# Mutating a minibinder against an Arc family protein

The target was an Arc family DNA-binding protein from Acinetobacter.

Target sequence: MTNTNDGEPISPQYSLRLPIELREKLTNAAKNNSHSLNKEIITRLEQSLILEKCPECVKYLQTVKNHEKIFEEQYKMFEELNKRDTE

Starting binder sequence: MSEEEEELEELAREIKERIAELVIERQAEIYRERAREQGLSPRAAEVLEEFIERHARLLREEVEQ

Backbone model:
Amino acid sequence: MTNTNDGEPISPQYSLRLPIELREKLTNAAKNNSHSLNKEIITRLEQSLILEKCPECVKYLQTVKNHEKIFEEQYKMFEELNKRDTE
Amino acid sequence: MSEEEEELEELAREIKERIAELVIERQAEIYRERAREQGLSPRAAEVLEEFIERHARLLREEVEQ
């Protein structure tokens, strides 16, 4: 049984605990966008779900992951080479 | 190409650019902090900055694909 009335749907409430730094960033963003904090969070979550439906964006996220992995491997090699240079 | 397709491509590019800049900033913070903790030489730290900058450039270039 839905609780929806015409013109005013009722959403269930859920309590969310946010790290302080994240809450401050979202509060500032909401202020810049003239939104409540709740609306700012909902909007960003909806955009994240839309990103999952954007194949080009999903492919780009995979590219980002590959670059991060390569960077980590390069950093480890650089670190080892730097140690050898002191010998 | 329709105007709607053009608008969708521009939106996707804007989203990818936003992702790229957030990741670039975060990656730079992570590796600079690791370098400080590890105590790299000044020359090695300069090389790290070149790696960070190169990876930023590559991520930005990939937005166009």

All structures and binding changes described here were predicted by computation rather than measured.

## The binder's loop and flanking helices

The first mutant was Leu40→Tyr/Leu48→Phe. In the binder's loop, Leu40 had grazed target Tyr75 and Asn82, while Leu48 in helix 2 had rested against Tyr75. The mutant ranked worse than the starting design, which remained the baseline. It could not be placed reliably on the target. Two added rings may have crowded Tyr75, but neither mutation could be blamed alone.

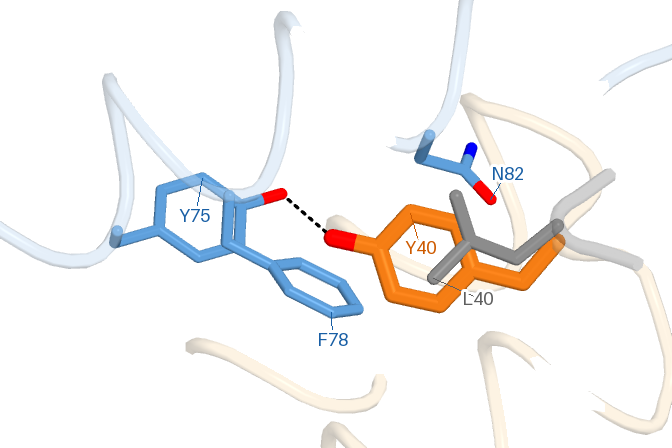
Leu40→Tyr, with the old side chain in gray, the new one in orange, and target Tyr75, Phe78 and Asn82 in blue. Each close-up shows one of several predicted models, with close polar atoms joined by dashes; the discussion ignores those that don't recur across predictions.

Gln27→Lys/Arg34→Val altered helix 1, where Gln27 had touched target Glu68, and Arg34 had formed a salt bridge with target Glu72 while lying against Tyr75. This pair scored below the baseline, and its position on the target was uncertain. Valine has neither arginine's charge nor its reach, so losing the salt bridge was a plausible cost.

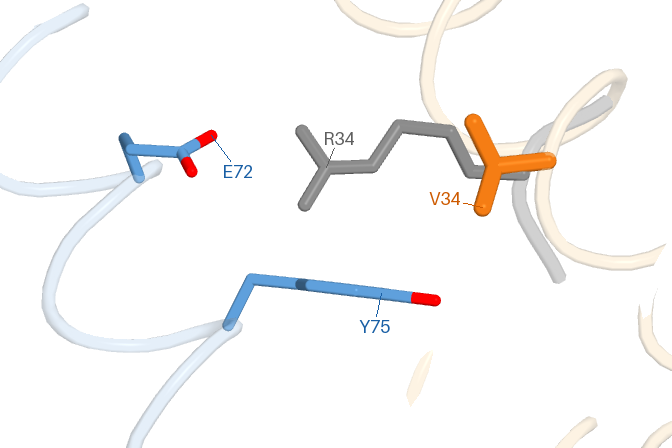
Arg34→Val laid onto the earlier design's pose, beside target Glu72 and Tyr75.

In Val23→Lys/Ala44→Phe, the helix 1 valine had contacted target Val64 and Glu68, and the helix 2 alanine had just reached target Phe78 and Asn82. The mutant was predicted to bind more weakly. No dependable arrangement emerged, though a charge beside hydrophobic Val64 or a large ring in alanine's place might have disturbed the fit.

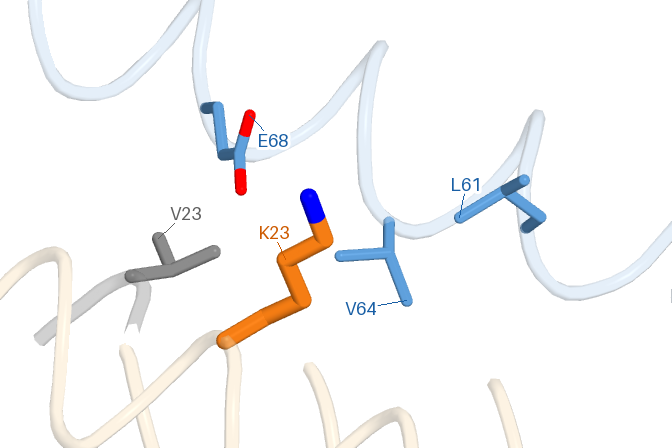
Val23→Lys near target Leu61, Val64 and Glu68.

Next came Tyr31→His/Glu50→Ala. Tyr31 in helix 1 had leaned on target Phe71 and Tyr75 and hydrogen-bonded to Glu72, whereas binder Glu50 in helix 2 had no lasting target partner. The mutant ranked worse, with its contacts unresolved. The smaller histidine probably could not reproduce tyrosine's combination of ring contacts and a far-reaching hydroxyl, although that mutation was not tested alone.

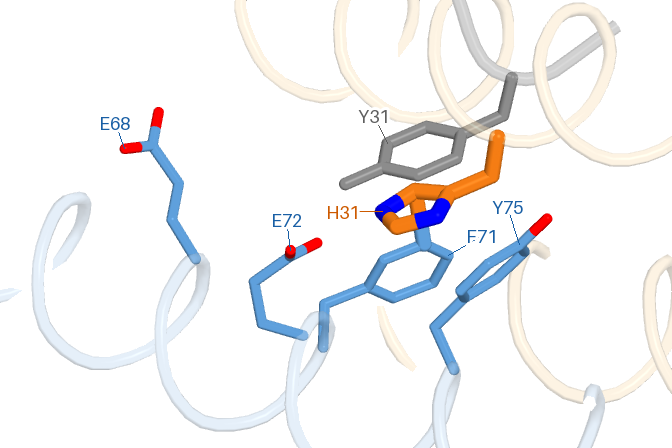
Tyr31→His among target Glu68, Phe71, Glu72 and Tyr75.

Leu40→Ala/Glu62→Leu shortened the loop residue near target Tyr75 and Asn82 and replaced a helix 2 glutamate that had touched target Tyr60 and Thr63. It scored about level with the baseline and was not kept. Ala40 brushed only Asn82, Leu62 retained only Tyr60, and binder Ala20 lost its contact with Tyr60. The missing contacts apparently contributed little, unless opposing effects cancelled.

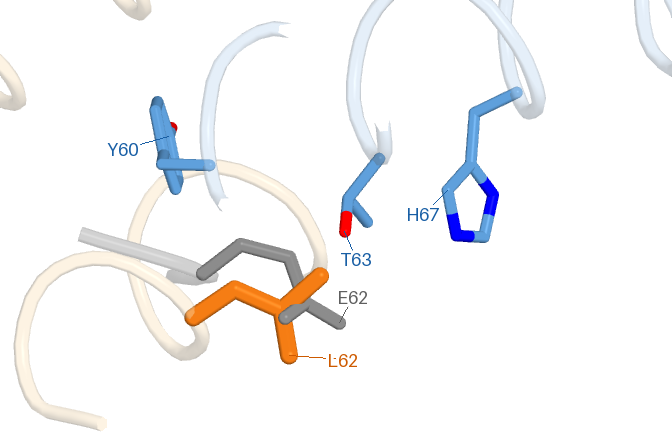
Glu62→Leu beside target Tyr60, Thr63 and His67.

Both mutations in Lys16→Met/Ala35→Leu lay in helix 1. Lys16 had made a salt bridge to target Glu56 and lain along Cys57 and Tyr60, while Ala35 had skimmed target Tyr75. Predicted binding weakened, and the complex could not be modelled with confidence. Uncharged methionine could not preserve the salt bridge, a likely penalty, though leucine may also have been too bulky near Tyr75.

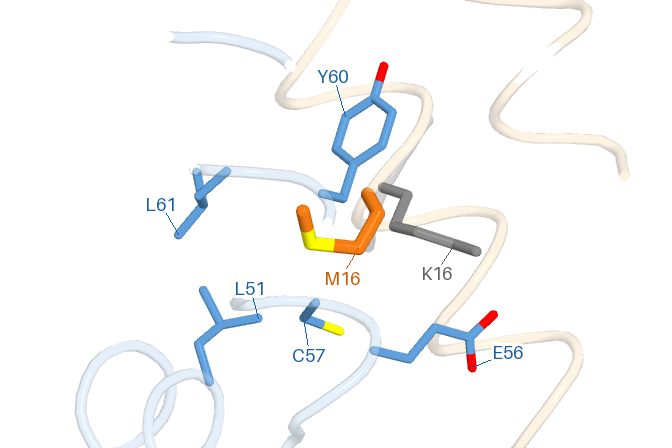
Lys16→Met laid onto the earlier design's pose, with target residues including Glu56, Cys57 and Tyr60.

## The aromatic centre and the periphery

Leu22→Phe/Phe51→Gln paired a helix 1 position lacking any steady target contact with a helix 2 ring that had pressed against target Phe71 and Phe78. The mutant ranked better and became the baseline. Phe22 still had no consistent partner, and Gln51 only grazed Phe71, so the contacts did not explain the gain. Neither mutation could be credited separately.

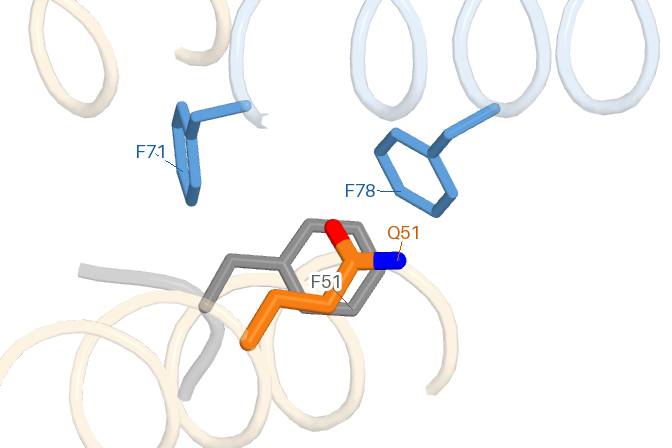
Phe51→Gln beside target Phe71 and Phe78.

On that background, Leu11→Ile/Ser41→Leu changed a helix 1 leucine that had met target Ile50 and a loop serine that had lightly touched target Asn82. The result scored below the baseline and gave no trustworthy structure. Isoleucine's branching near the backbone may have suited the helix less well, or the loop may have needed a small polar residue at position 41.

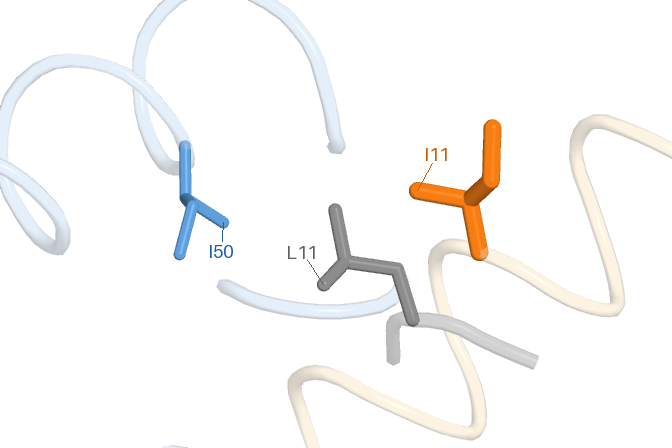
Leu11→Ile next to target Ile50.

The single mutation Glu37→Arg reversed a charge late in helix 1, where the glutamate had made no persistent target contact. The ranking was essentially unchanged, and the baseline kept Glu37. Arginine found no steady partner either, suggesting that charge at this position mattered little to the interface.

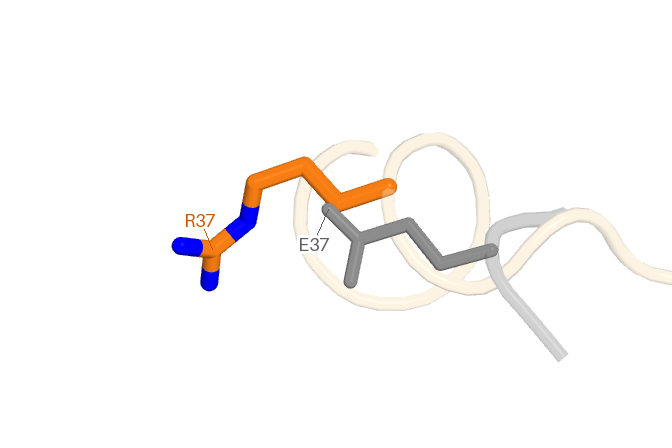
Glu37→Arg, with no target residue close enough to be drawn.

Ile52→Thr replaced a helix 2 side chain that had sat against target Phe71. This mutant ranked far worse, and its placement on the target was unreliable. Threonine keeps isoleucine's branching but is smaller and carries a hydroxyl, so the large drop suggested that Phe71 needed a substantial, fully hydrophobic neighbour here.

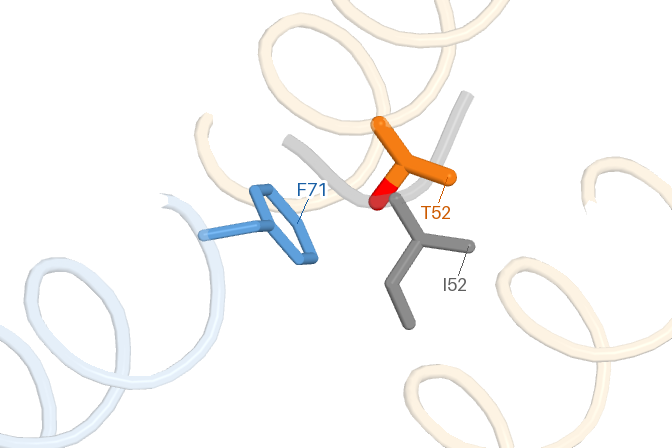
Ile52→Thr beside target Phe71.

## The two ends of the interface

Leu40→Phe changed only the loop leucine, which in the current baseline lay against target Phe78 and Asn82. The mutant was predicted to bind more tightly and was carried forward. Phe40 kept both contacts and added target Tyr75 and Glu79. Binder Ser41 gained a backbone hydrogen bond to Asn82 and both touched and hydrogen-bonded to target Asp85, although binder Ala44 lost contact with Phe78. The broad ring probably covered this partly aromatic patch better and helped seat the loop. The earlier tyrosine here had come with Leu48→Phe, so either that companion or the extra hydroxyl might have accounted for the difference.

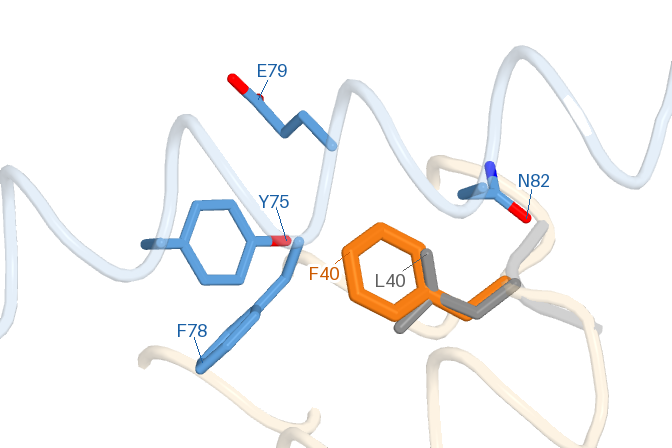
Leu40→Phe among target Tyr75, Phe78, Glu79 and Asn82, with the old binder laid onto the new pose.

At the opposite end, Lys16→Arg/Glu62→Ala replaced the lysine that had paired with target Glu56 and touched Cys57 and Tyr60, along with the glutamate next to target Tyr60 and Thr63. It scored below the baseline. Arg16 preserved the salt bridge and both neighbouring contacts, Ala62 kept only Tyr60, and binder Gln27 gained a hydrogen bond to target Glu68. These modest shifts offered no clear explanation. Since an earlier mutant had lost the Thr63 contact without penalty, arginine's different shape was a possible cause.

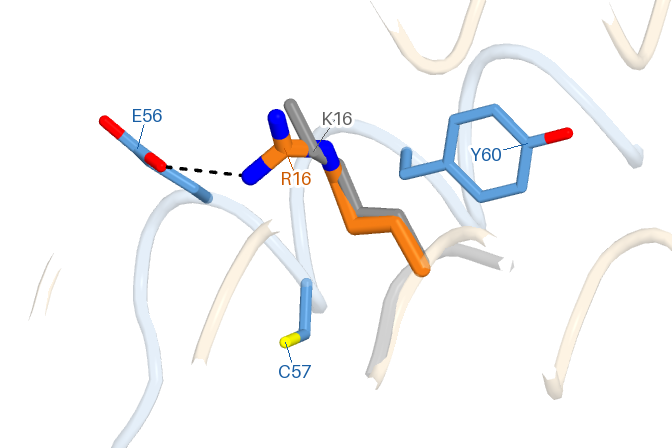
Lys16→Arg near target Glu56, Cys57 and Tyr60, with the old binder laid onto the new pose.

## Along the target helix from Tyr60 to Asp85

Leu48→Pro/Val63→Tyr altered helix 2, where Leu48 had nestled among target Phe71, Tyr75 and Phe78, and Val63 had touched target Tyr60. The mutant was predicted to bind far more weakly, and its contacts could not be established. Proline lacks the backbone hydrogen-bond donor that a helix uses, so it probably distorted the binder opposite the aromatic patch. The bulky Tyr63 may have added to the cost.

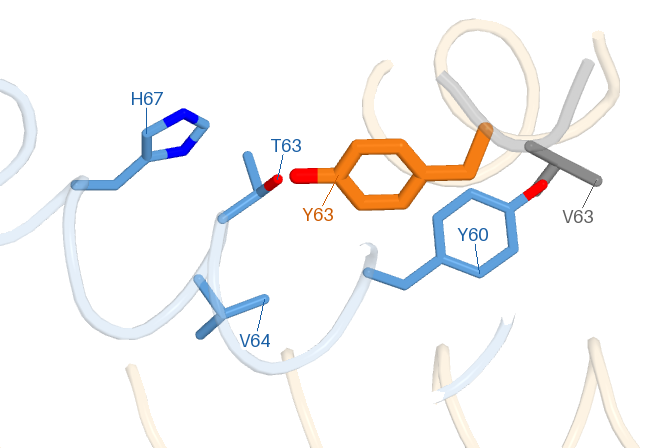
Val63→Tyr near target Tyr60, Thr63, Val64 and His67.

Gln27→Val/Arg34→Tyr revisited two helix 1 positions. By now Gln27 rested on target Phe71, while Arg34 still paired with target Glu72 and touched Tyr75. The mutant scored far below the baseline, with no well-defined binding arrangement. Both mutants lacking Arg34 had thus ranked worse, which pointed to its salt bridge, although each had also changed Gln27.

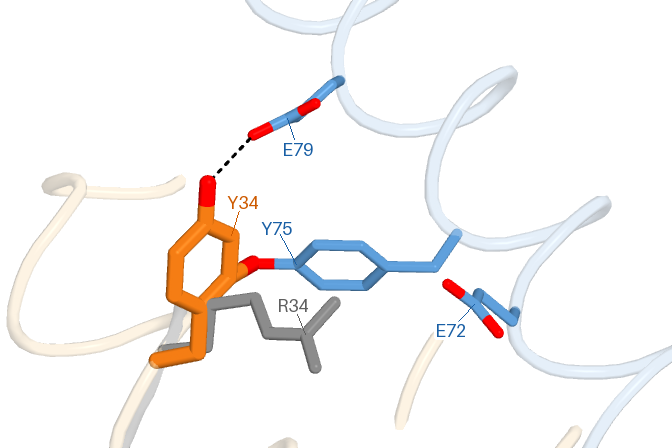
Arg34→Tyr beside target Glu72, Tyr75 and Glu79.

Glu62→Ala/Val63→Ala trimmed the end of helix 2, where both residues had touched target Tyr60 and the glutamate had also reached target Thr63. It ranked about the same and was not adopted. Both alanines still met Tyr60, suggesting that small side chains sufficed here. This also made Arg16 the likelier source of the earlier Lys16→Arg/Glu62→Ala penalty.

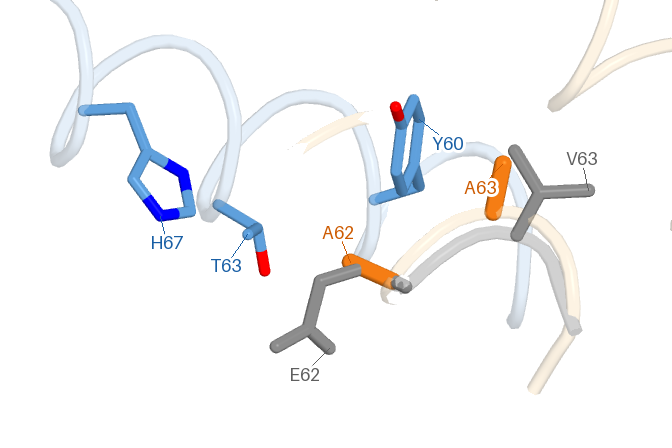
Glu62→Ala/Val63→Ala near target Tyr60, Thr63 and His67.

Arg43→Leu, early in helix 2, replaced a residue that had lain against target Leu81 and formed a salt bridge with Asp85. The mutant ranked worse. Leu43 held no steady target contact, and binder Ser41 and Ala44 lost their packing against Asp85 and Leu81, respectively. A new salt bridge from binder Arg34 to target Glu79 did not make up the difference. Arginine probably suited this site by offering a long nonpolar stem to Leu81 and a positive tip to Asp85.

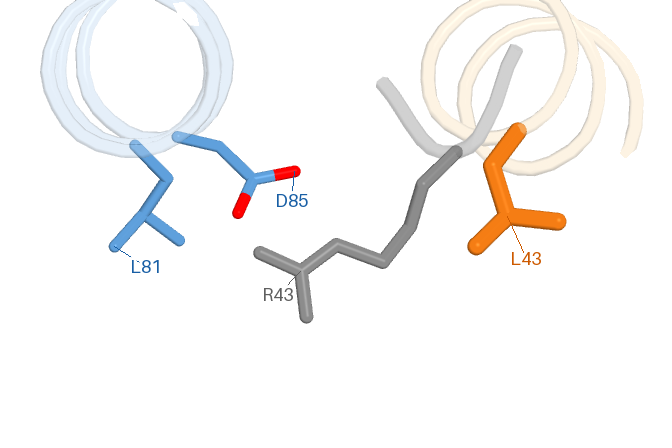
Arg43→Leu beside target Leu81 and Asp85.

Gln27→Leu/Val63→Ala changed the glutamine against target Phe71 and the valine against target Tyr60. It scored above the baseline, and both mutations were kept. The new residues retained those partners, while binder His55 and Glu62 gained hydrogen bonds to target His67, and Glu62 lost contact with Tyr60. Hydrophobic leucine plausibly matched the Phe71 ring better than glutamine had. Val63→Ala had already appeared in a neutral pair, making Leu27 the likelier contributor, though it was never isolated.

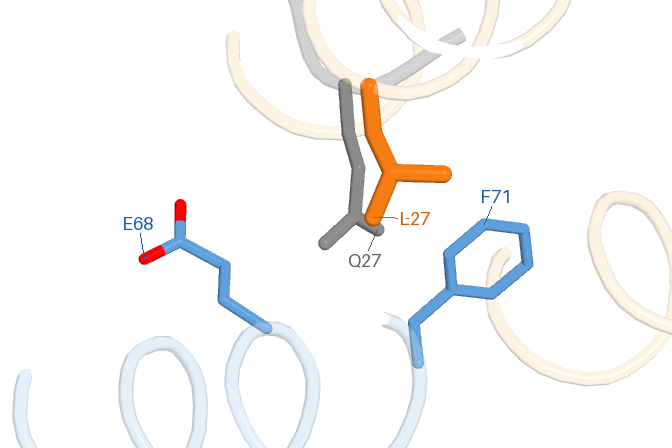
Gln27→Leu near target Glu68 and Phe71.

## The whole interface

The best design carried Leu22→Phe/Gln27→Leu/Leu40→Phe/Phe51→Gln/Val63→Ala. It ranked far better than the starting design, and its interface was predicted with confidence.

Final binder sequence: MSEEEEELEELAREIKERIAEFVIERLAEIYRERAREQGFSPRAAEVLEEQIERHARLLREEAEQ

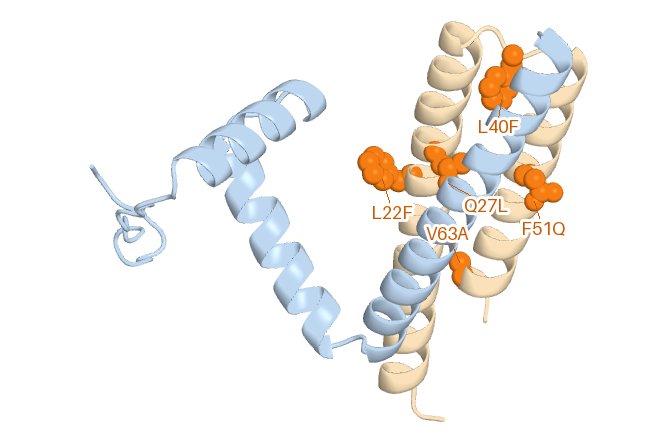
The final complex, with the target in pale blue, the binder in pale orange, and side chains that differ from the start as orange spheres.

The predictions favored hydrophobic coverage of target Phe71, Tyr75 and Phe78 by binder Leu27, Tyr31, Phe40, Leu48 and Ile52, with single mutations directly supporting Phe40 and Ile52. Around this core, they favored positive side chains opposite the target's acidic residues: binder Lys16 with Glu56, Arg34 with Glu72, and Arg43 with Asp85. Polar binder residues, including Ser41, Gln51 and His55, supplied hydrogen bonds, while binder positions 37, 62 and 63 tolerated some change.

The predictions argued against a small polar residue at binder position 52 and against trading Arg43 for leucine. Less directly, because the mutations came in pairs, they also disfavored replacing Lys16, Tyr31 or Arg34, placing a charge at position 23, or putting proline at position 48 in helix 2.